# Nanobody design against a putative endonuclease from Flavobacteriales

Target, possibly a single domain of the endonuclease: MKNYYVYIIKCSDKSYYVGITNNIERRIFEHQEGIDPYSYTFKRRPIELMFKKEFINVDQAIQFEKQLKGWSRKKKEAIINNQWDKLSELSKNNQDSSTGSE

Starting nanobody, numbered sequentially like the target: QVQLVESGGGLVQAGGSLRLSCAASGRTSSIYYMGWFRQAPGKERDIVAAIRTSDGNTYYADSVKGRFTISRDNAKNTVYLQMNSLKPEDTAVYYCNALEKSGPYDDTEYSWGQGTQVTVSS

In silico complex, binder last:
């Protein structure tokens, strides 16, 4: 049975990238090594893994990844710092745009 | 799985030209891009050029821009690297690479050829 991870990496330009994978260690290695020149992270290396969350159900992982991509920088930083209780305050009807993620 | 076969390497004088070929076979329908990397002795493998299969968009490393041209024959699943104005610094083993995307997530699979030696004499 495959596990799925939704993750956030911090890029060299301080932007965040949100992704989903079934092999987090391999995927982080691919980002660092520049295997894909068309990826958002290729020109923004080195990268650092800031957050990962494991899922057994792929549909739940996809839904969370879509939510996370739409979150503001402050919301992403809140979960990076394990401050989930701050999400409701940060969601006070602000139209925050996510930083450049795929 | 994708198999890659390179050809066209060899010895050439500085200022000369070579053309590398890489033919892909096997399960080729999921290939996202094909490209070339090179590795000089004692150095890490670095990207040289790539071409994206969906739209033909090309990428070149700064060190080869204006001198190298990547192209693809879609019908034959073959990419070419035309290398002009070669310099001794271009001496390396050149590896063909194919990247596949599979599944509903951003995971990739990649394949490498065995490599072909390019030697540029001064």
């Amino acid at each position: 049975m495959k596990n799925y991870y939704v993750y956030i990496i911090k890029c060299s330009d301080k932007s965040y990238y949100v992704g989903i994978t079934n092999n987090i260690e391999r995927r982080i290695f691919e980002h660092q090594e520049g295997i894909d020149p068309y990826s958002y992270t290729f020109k923004r290396r080195p990268i650092e893994l800031m957050f990962k969350k494991e899922f057994i159900n792929v549909d739940q992982a996809i839904q969370f990844e879509k939510q996370l991509k739409g979150w503001s920088r402050k919301k992403k930083e809140a979960i990076i710092n394990n401050q989930w209780d701050k999400l409701s305050e940060l969601s006070k009807n602000n139209q925050d745009s996510s930083t450049g993620s795929e | 799985q994708v198999q890659l076969v390179e050809s066209g390497g060899g010895l050439v004088q500085a200022g000369g030209s070579l053309r590398l070929s890489c033919a892909a076979s096997g399960r080729t329908s999921s290939i996202y891009y094909m490209g070339w990397f090179r590795q000089a002795p004692g150095k890490e493998r670095d990207i040289v050029a790539a071409i994206r299969t969906s739209d033909g968009n090309t990428y070149y490393a700064d060190s080869v821009k204006g001198r190298f041209t990547i192209s693809r024959d879609n019908a034959k699943n073959t990419v070419y690297l035309q290398m002009n104005s070669l310099k001794p610094e271009d001496t390396a083993v050149y590896y063909c690479n194919a990247l596949e995307k599979s599944g509903p997530y951003d995971d990739t699979e990649y394949s490498w050829g065995q490599g072909t030696q390019v030697t540029v004499s001064s």

All structures and binding outcomes here were computed, and none was measured.

## The three CDR loops

Trial 1 made Y33D/I51V/D106R, in CDR1, CDR2 and CDR3 respectively. The starting design, which was the first template, had no reliable placement on the target, so the old residues had no known partners. Predicted binding went down. The variant could not be placed either, leaving no contacts to explain the drop.

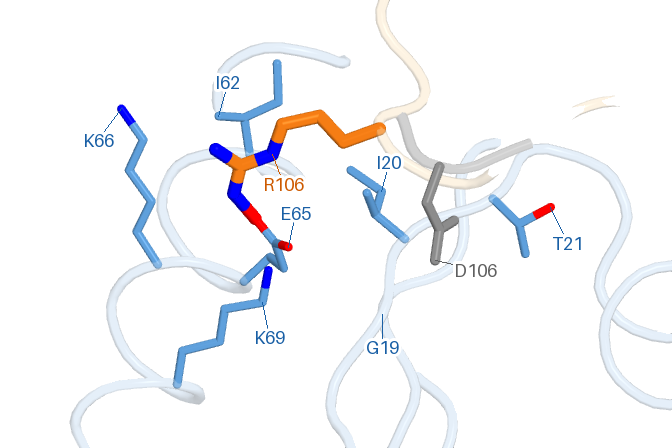
D106R near target Ile20, Glu65, Lys66 and Lys69, with the old side chain in gray, the new one in orange and target residues in blue. Dashes in these pictures mark polar contacts in a single prediction; the text goes by what most predictions agree on, which may be fewer bonds.

Trial 2 applied R52Y/N57M/L99Y to the same template, altering CDR2 and CDR3 residues with no assignable contacts. This variant was predicted to bind less strongly. The added aromatic and hydrophobic surface brought no dependable pose.

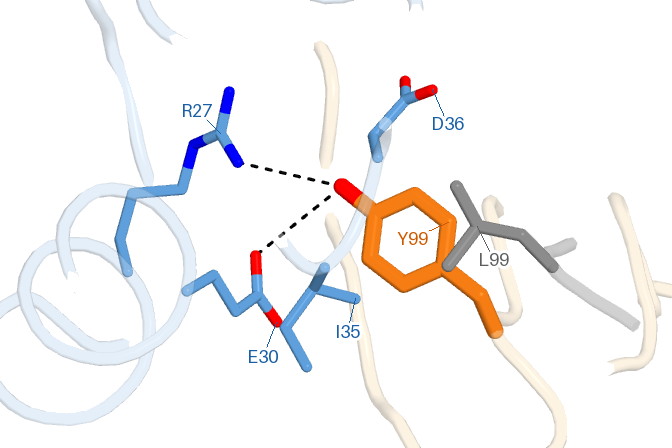
L99Y beside target Arg27, Glu30, Ile35 and Asp36.

Trial 3 combined Y33R/I51V/Y110D, exchanging CDR1 and CDR3 tyrosines for charged residues and shortening a CDR2 isoleucine, all without known partners. The binder was predicted to attach less firmly. Its position remained uncertain, and the cause was unclear.

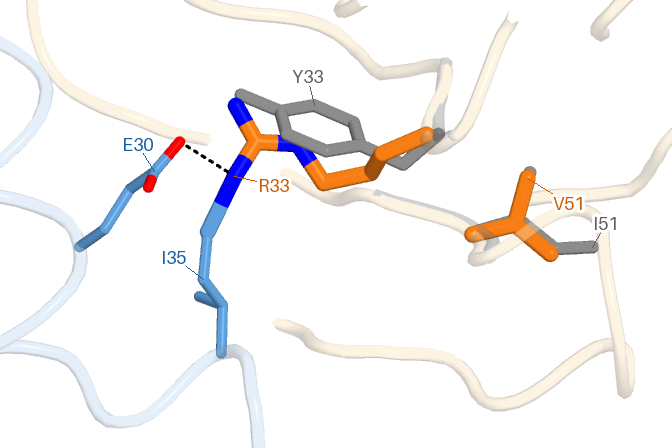
Y33R/I51V with target Glu30 and Ile35, the old binder overlaid on the new pose.

Trial 4 introduced Y32R/N57S/D107F, again with one change in each loop and no established contacts. The set was roughly neutral for predicted binding. With the complex still undefined, this said little about what these positions could tolerate.

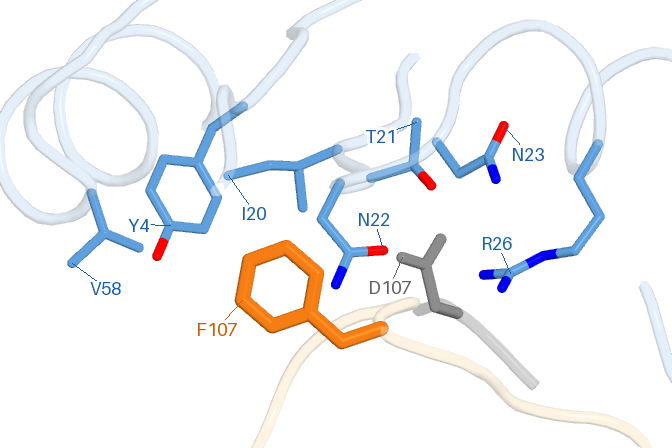
D107F among target Tyr4, Ile20, Thr21, Asn22 and Arg26.

## CDR1 and its companions in CDR2 and CDR3

Trial 5 paired Y33E/P104A, replacing a CDR1 tyrosine and a CDR3 proline whose partners were unknown. Computed binding fell, and no trustworthy pose emerged. Every variant with a charge at binder position 33 had fared worse, though each had other changes too.

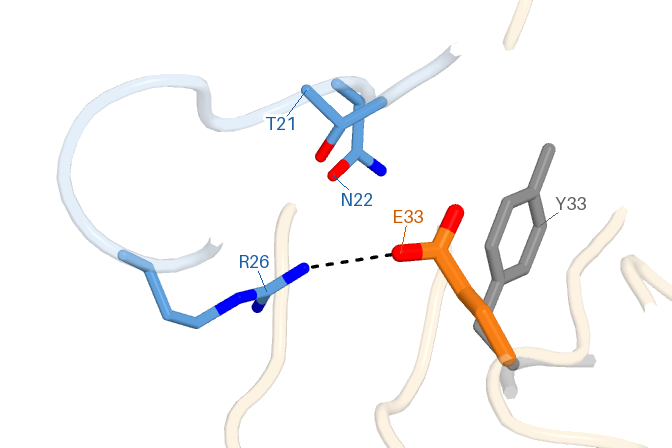
Y33E with target Thr21, Asn22 and Arg26, the old binder overlaid on the new pose.

Trial 6 made Y59K/D107N in CDR2 and CDR3, where the old residues likewise had no defined contacts. The variant was expected to bind about as strongly as the template. It too lacked a settled placement, and the starting design was kept.

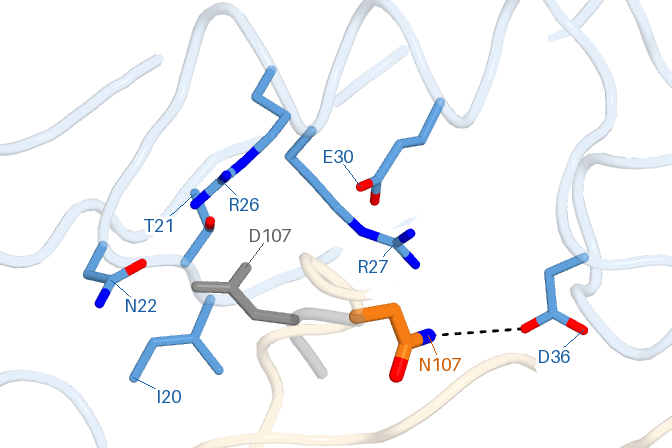
D107N near target Thr21, Asn22, Arg26 and Arg27.

Trial 7 tested Y33V alone, replacing the large CDR1 ring, still without a known partner, with a small branched side chain. The binder was expected to attach more firmly, and this variant became the template. A credible pose appeared, with binder Val33 against target Tyr38. Valine may have left room for that ring while still giving it a nonpolar surface to rest on.

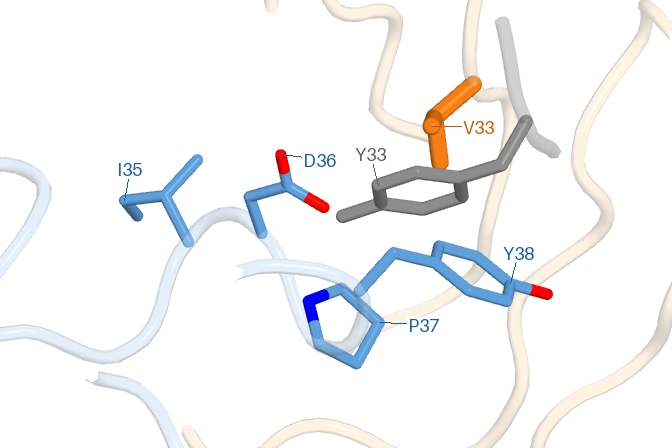
Y33V beside target Ile35, Asp36, Pro37 and Tyr38.

Trial 8 applied V33M/A50F to the Y33V template. Binder Val33 had touched target Tyr38, while Ala50 in CDR2 had lain against target Pro37 and hydrogen-bonded through its backbone to Tyr38. The pair was strongly detrimental to predicted binding, and the pose was lost. Both side chains grew beside the same target loop, so crowding was a likely cause, although their effects could not be separated.

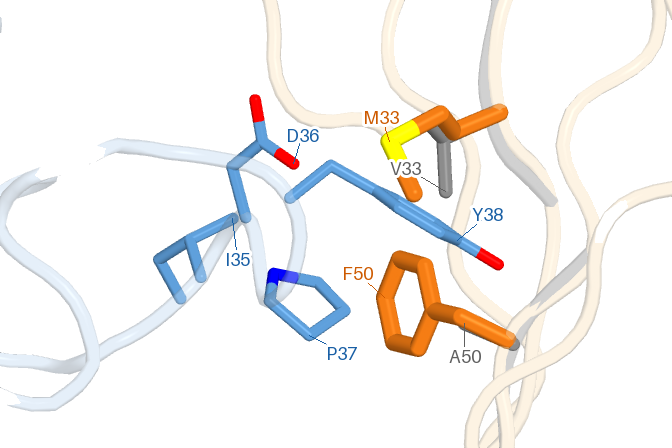
V33M/A50F with target Ile35 through Tyr38, the variant overlaid on the earlier design's pose.

Trial 9 made Y32K/A50L/D107N. Binder Tyr32 had hydrogen-bonded to target Asp36, Ala50 had met the target's Pro37–Tyr38 pair, and Asp107 had touched target Thr21 and bonded to the backbone of Asn22. Predicted binding dropped sharply, and the binder could no longer be placed reliably. Extra bulk at position 50 was again a suspect, but disturbed polar contacts at 32 or 107 could also have contributed.

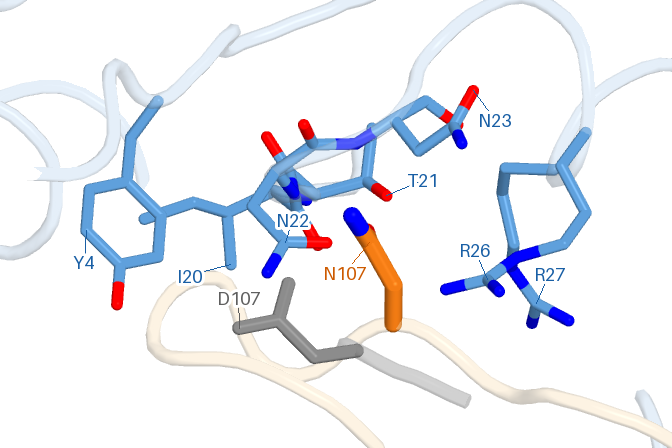
D107N near target Ile20, Thr21, Asn22, Arg26 and Arg27, the variant overlaid on the earlier design's pose.

## CDR3 and the target's Tyr7, Thr21 and Arg27

Trial 10 combined Y32F/L99W/D106P. Binder Tyr32 had bonded to target Asp36, and Leu99 had rested on target Ile35 and Asp36. Binder Asp106 had made a hydrogen bond to target Tyr7 and a salt bridge with Arg27. The variant was predicted to bind less strongly.

Binder Phe32, lacking the hydroxyl, held no steady contact. Trp99 kept the leucine's partners, and Pro106 lay against target Tyr4 and Ile20. Binder Asp107 left target Thr21 and moved its hydrogen bond from the backbone of Asn22 to the side chain, while binder Glu109 paired with target Arg26. These gains apparently did not offset the lost polar contacts.

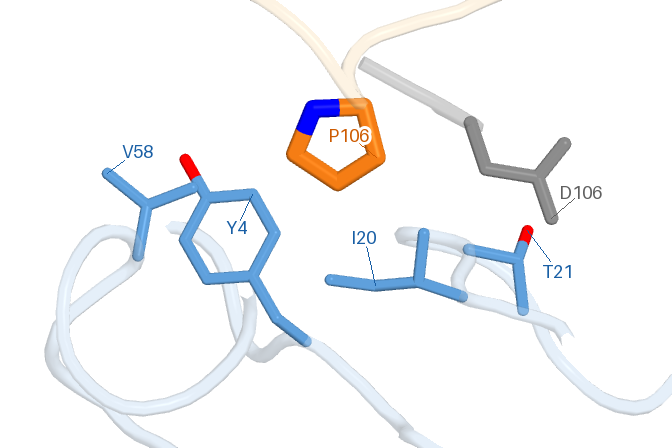
D106P with target Tyr4, Ile20, Thr21 and Val58, the old binder overlaid on the new pose.

Trial 11 made Y59F/D107S. Binder Tyr59 had covered target Pro37 and Phe42, with a backbone hydrogen bond to Tyr38, and Asp107 had engaged target Thr21 and Asn22. The binder was predicted to attach with about equal firmness, so the template stayed. Phe59 kept the ring contacts but not the backbone bond. Ser107 hydrogen-bonded to target Thr21, and binder Glu109 gained a salt bridge with target Arg26. The ring at 59 seemed to matter more than its hydroxyl, and the new polar contacts may have balanced those lost.

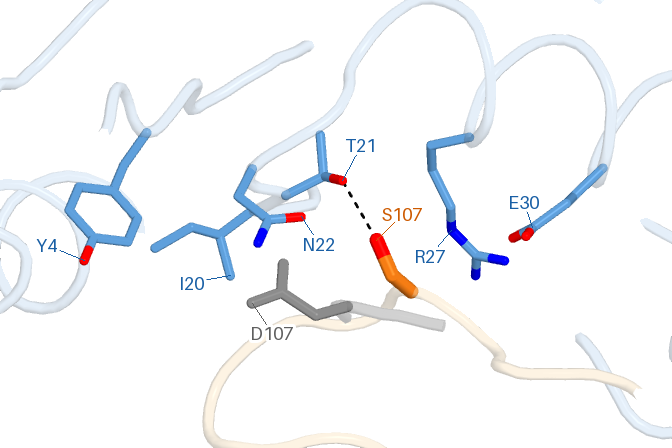
D107S beside target Ile20, Thr21, Asn22 and Arg27.

Trial 12 replaced two CDR3 tyrosines through Y105T/Y110S. Binder Tyr105 had leaned on target Ile20 and Ile62, and Tyr110 on target Arg26 and Glu30. The pair was beneficial for predicted binding and joined Y33V in the template.

Thr105 nestled against target Tyr4, Ile20 and Thr21, whereas Ser110 only grazed Ile35. Binder Pro104 reached target Val58 and Ile62, and Asp106 reached Gly19, although framework Trp112 lost touch with target Ile35. Shedding the rings may have let CDR3 settle closer to the target strand around Ile20. Neither change was tested alone.

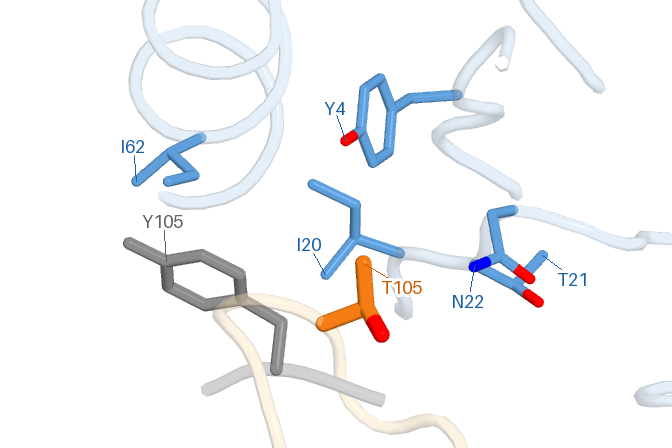
Y105T among target Tyr4, Ile20, Thr21, Asn22 and Ile62.

Trial 13 applied A50T/L99V/D107E to this template. Binder Ala50 had contacted target Pro37 and Tyr38, and Leu99 had contacted Ile35 and Asp36. Binder Asp107 had hydrogen-bonded to target Thr21 and the Asn22 backbone, and formed a salt bridge with Arg26. Computed binding fell steeply, and no dependable pose survived. Even threonine may have been too large at 50, though the shorter Val99 or longer Glu107 could also have spoiled the fit.

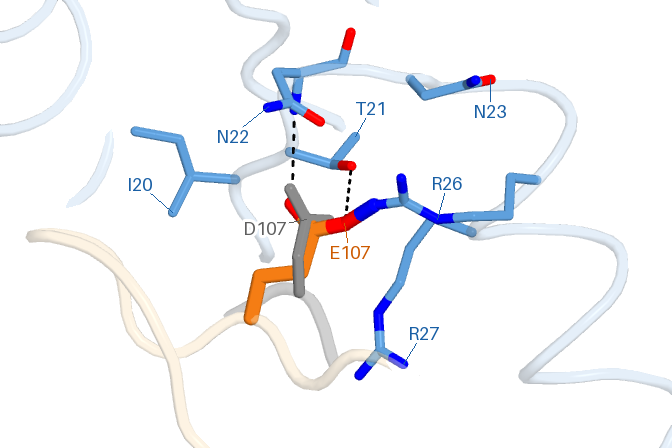
D107E near target Thr21, Asn22, Arg26 and Arg27.

Trial 14 made L99I/D106T/E109Y, all in CDR3. Binder Leu99 had rested on target Ile35 and Asp36, while Glu109 had no steady partner. Binder Asp106 had touched target Gly19, hydrogen-bonded to Tyr7, Tyr17 and the Ile20 backbone, and engaged Arg27 through both a backbone bond and a salt bridge. The variant was predicted to bind more strongly, and all three changes were carried forward.

Ile99 kept the same partners, Thr106 traded the aspartate's network for a hydrogen bond to target Glu65, and Tyr109 lay against target Arg26. Binder Asn57 gained a bond to target Tyr38 as Ala50 lost its own. Binder Thr105 left target Thr21 and took over Ile62 from Pro104, while Asp107 reached Ile20. An aromatic ring suits arginine's flat, charged end, and a hydroxyl suits glutamate, which may explain the gain. The contacts alone did not show why giving up the Asp106 network was affordable.

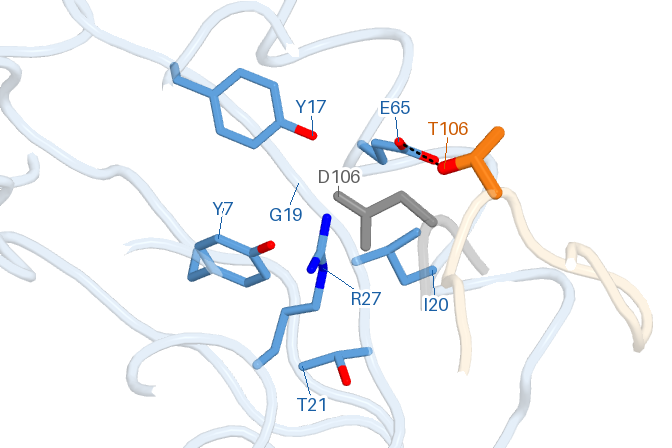
D106T with target Tyr7, Tyr17, Ile20, Arg27 and Glu65.

## The faces toward target Tyr38 and Arg26

Trial 15 made A50I/I51V in CDR2 of the updated template. Binder Ala50 had sat against target Pro37, and Ile51 had only brushed Tyr38. The binder was expected to attach far less firmly, and its placement became unreliable. Phenylalanine, leucine, threonine and isoleucine at 50 had each accompanied a lost pose. That suggested very little room beside target Pro37, although none was tried in isolation.

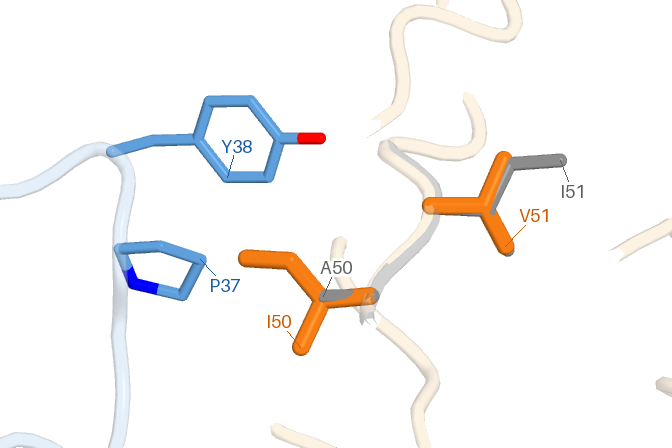
A50I/I51V with target Pro37 and Tyr38, the variant overlaid on the earlier design's pose.

Trial 16 combined V33A/N57M/Y109R. Binder Val33 and Asn57 had both pressed against target Tyr38, with Asn57 hydrogen-bonding to it through side chain and backbone. Binder Tyr109 had covered target Arg26. The set was strongly detrimental to predicted binding.

Ala33 and Met57 still touched target Tyr38, and binder Ala50 and Ile51 gained contacts with it, but the side-chain bond from 57 was gone. Arg109 only skimmed target Arg26 and Glu30. In CDR3, Pro104, Thr106 and Asp107 lost their contacts with target Val58, Glu65 and Ile20 respectively. The missing hydrogen bond and repulsion between the arginines were both plausible causes.

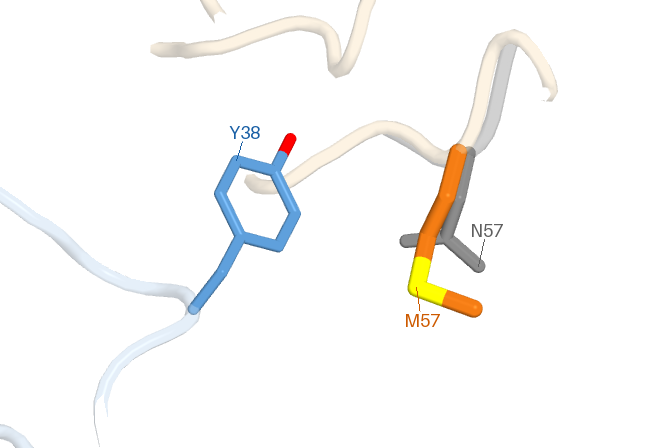
N57M beside target Tyr38.

Trial 17 tested T108V alone, swapping a hydroxyl for a methyl group at a CDR3 residue whose backbone had bonded to target Arg26. Predicted binding went down, and the template stayed. Val108 retained that bond, but binder Pro104 lost target Val58, and Asp107 lost both its Ile20 contact and a salt bridge with Arg27. The threonine hydroxyl may have helped hold the loop in shape for its neighbours.

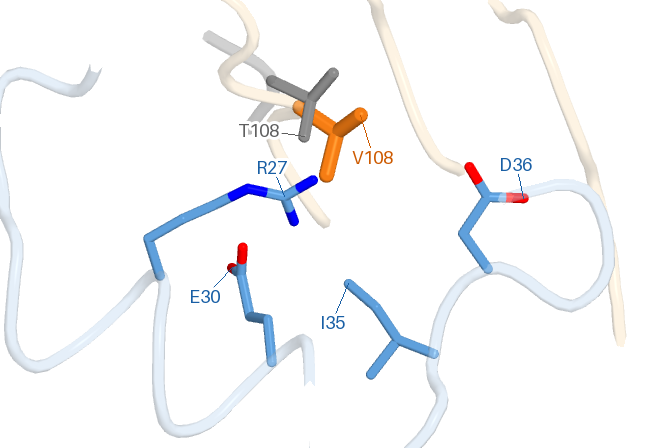
T108V with target Arg27, Glu30, Ile35 and Asp36.

## The whole interface

The best design came from trial 14 and carried Y33V/L99I/Y105T/D106T/E109Y/Y110S. Its predicted binding was far better than that of the start, with moderate confidence in the modelled interface.

Final nanobody: QVQLVESGGGLVQAGGSLRLSCAASGRTSSIYVMGWFRQAPGKERDIVAAIRTSDGNTYYADSVKGRFTISRDNAKNTVYLQMNSLKPEDTAVYYCNAIEKSGPTTDTYSSWGQGTQVTVSS

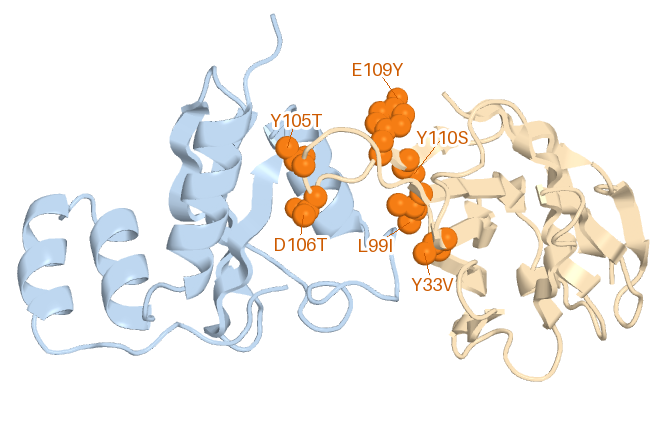
The final complex, with the target in pale blue, the binder in pale orange and side chains that differ from the start as orange spheres.

Around the target's Ile35–Phe42 loop, the predictions favored a close, largely nonpolar fit. Tyr38 was held by binder Val33, Arg52 and the hydrogen-bonding Asn57. Pro37 met binder Ala50 and shared with Phe42 a surface formed by Ile47 and an aromatic ring at 59. Asp36 took a hydrogen bond from binder Tyr32, and Ile35 lay against binder Ile99, Phe37 and Trp112. Nearby, framework Arg45 formed a salt bridge with target Glu33.

Along the target's Ile20 strand and adjoining helices, the predictions favored compact CDR3 residues. Binder Pro104 and Thr105 covered target Val58, Tyr4, Ile20 and Ile62, while Thr106 bonded to Glu65. Binder Asp107 engaged target Thr21, Asn22, Arg26 and Arg27, although serine appeared tolerable in an earlier template. Threonine at 108, a ring at 109 over target Arg26 and a small residue at 110 completed this face.

The predictions argued against anything larger than alanine at binder position 50, charge or bulk at 33, and arginine at 109. They also disfavored removing the polar groups at 32, 57 and 108. Only the preferences for valine over tyrosine at 33 and threonine over valine at 108 rested on single changes, and the rest were inferred from combinations.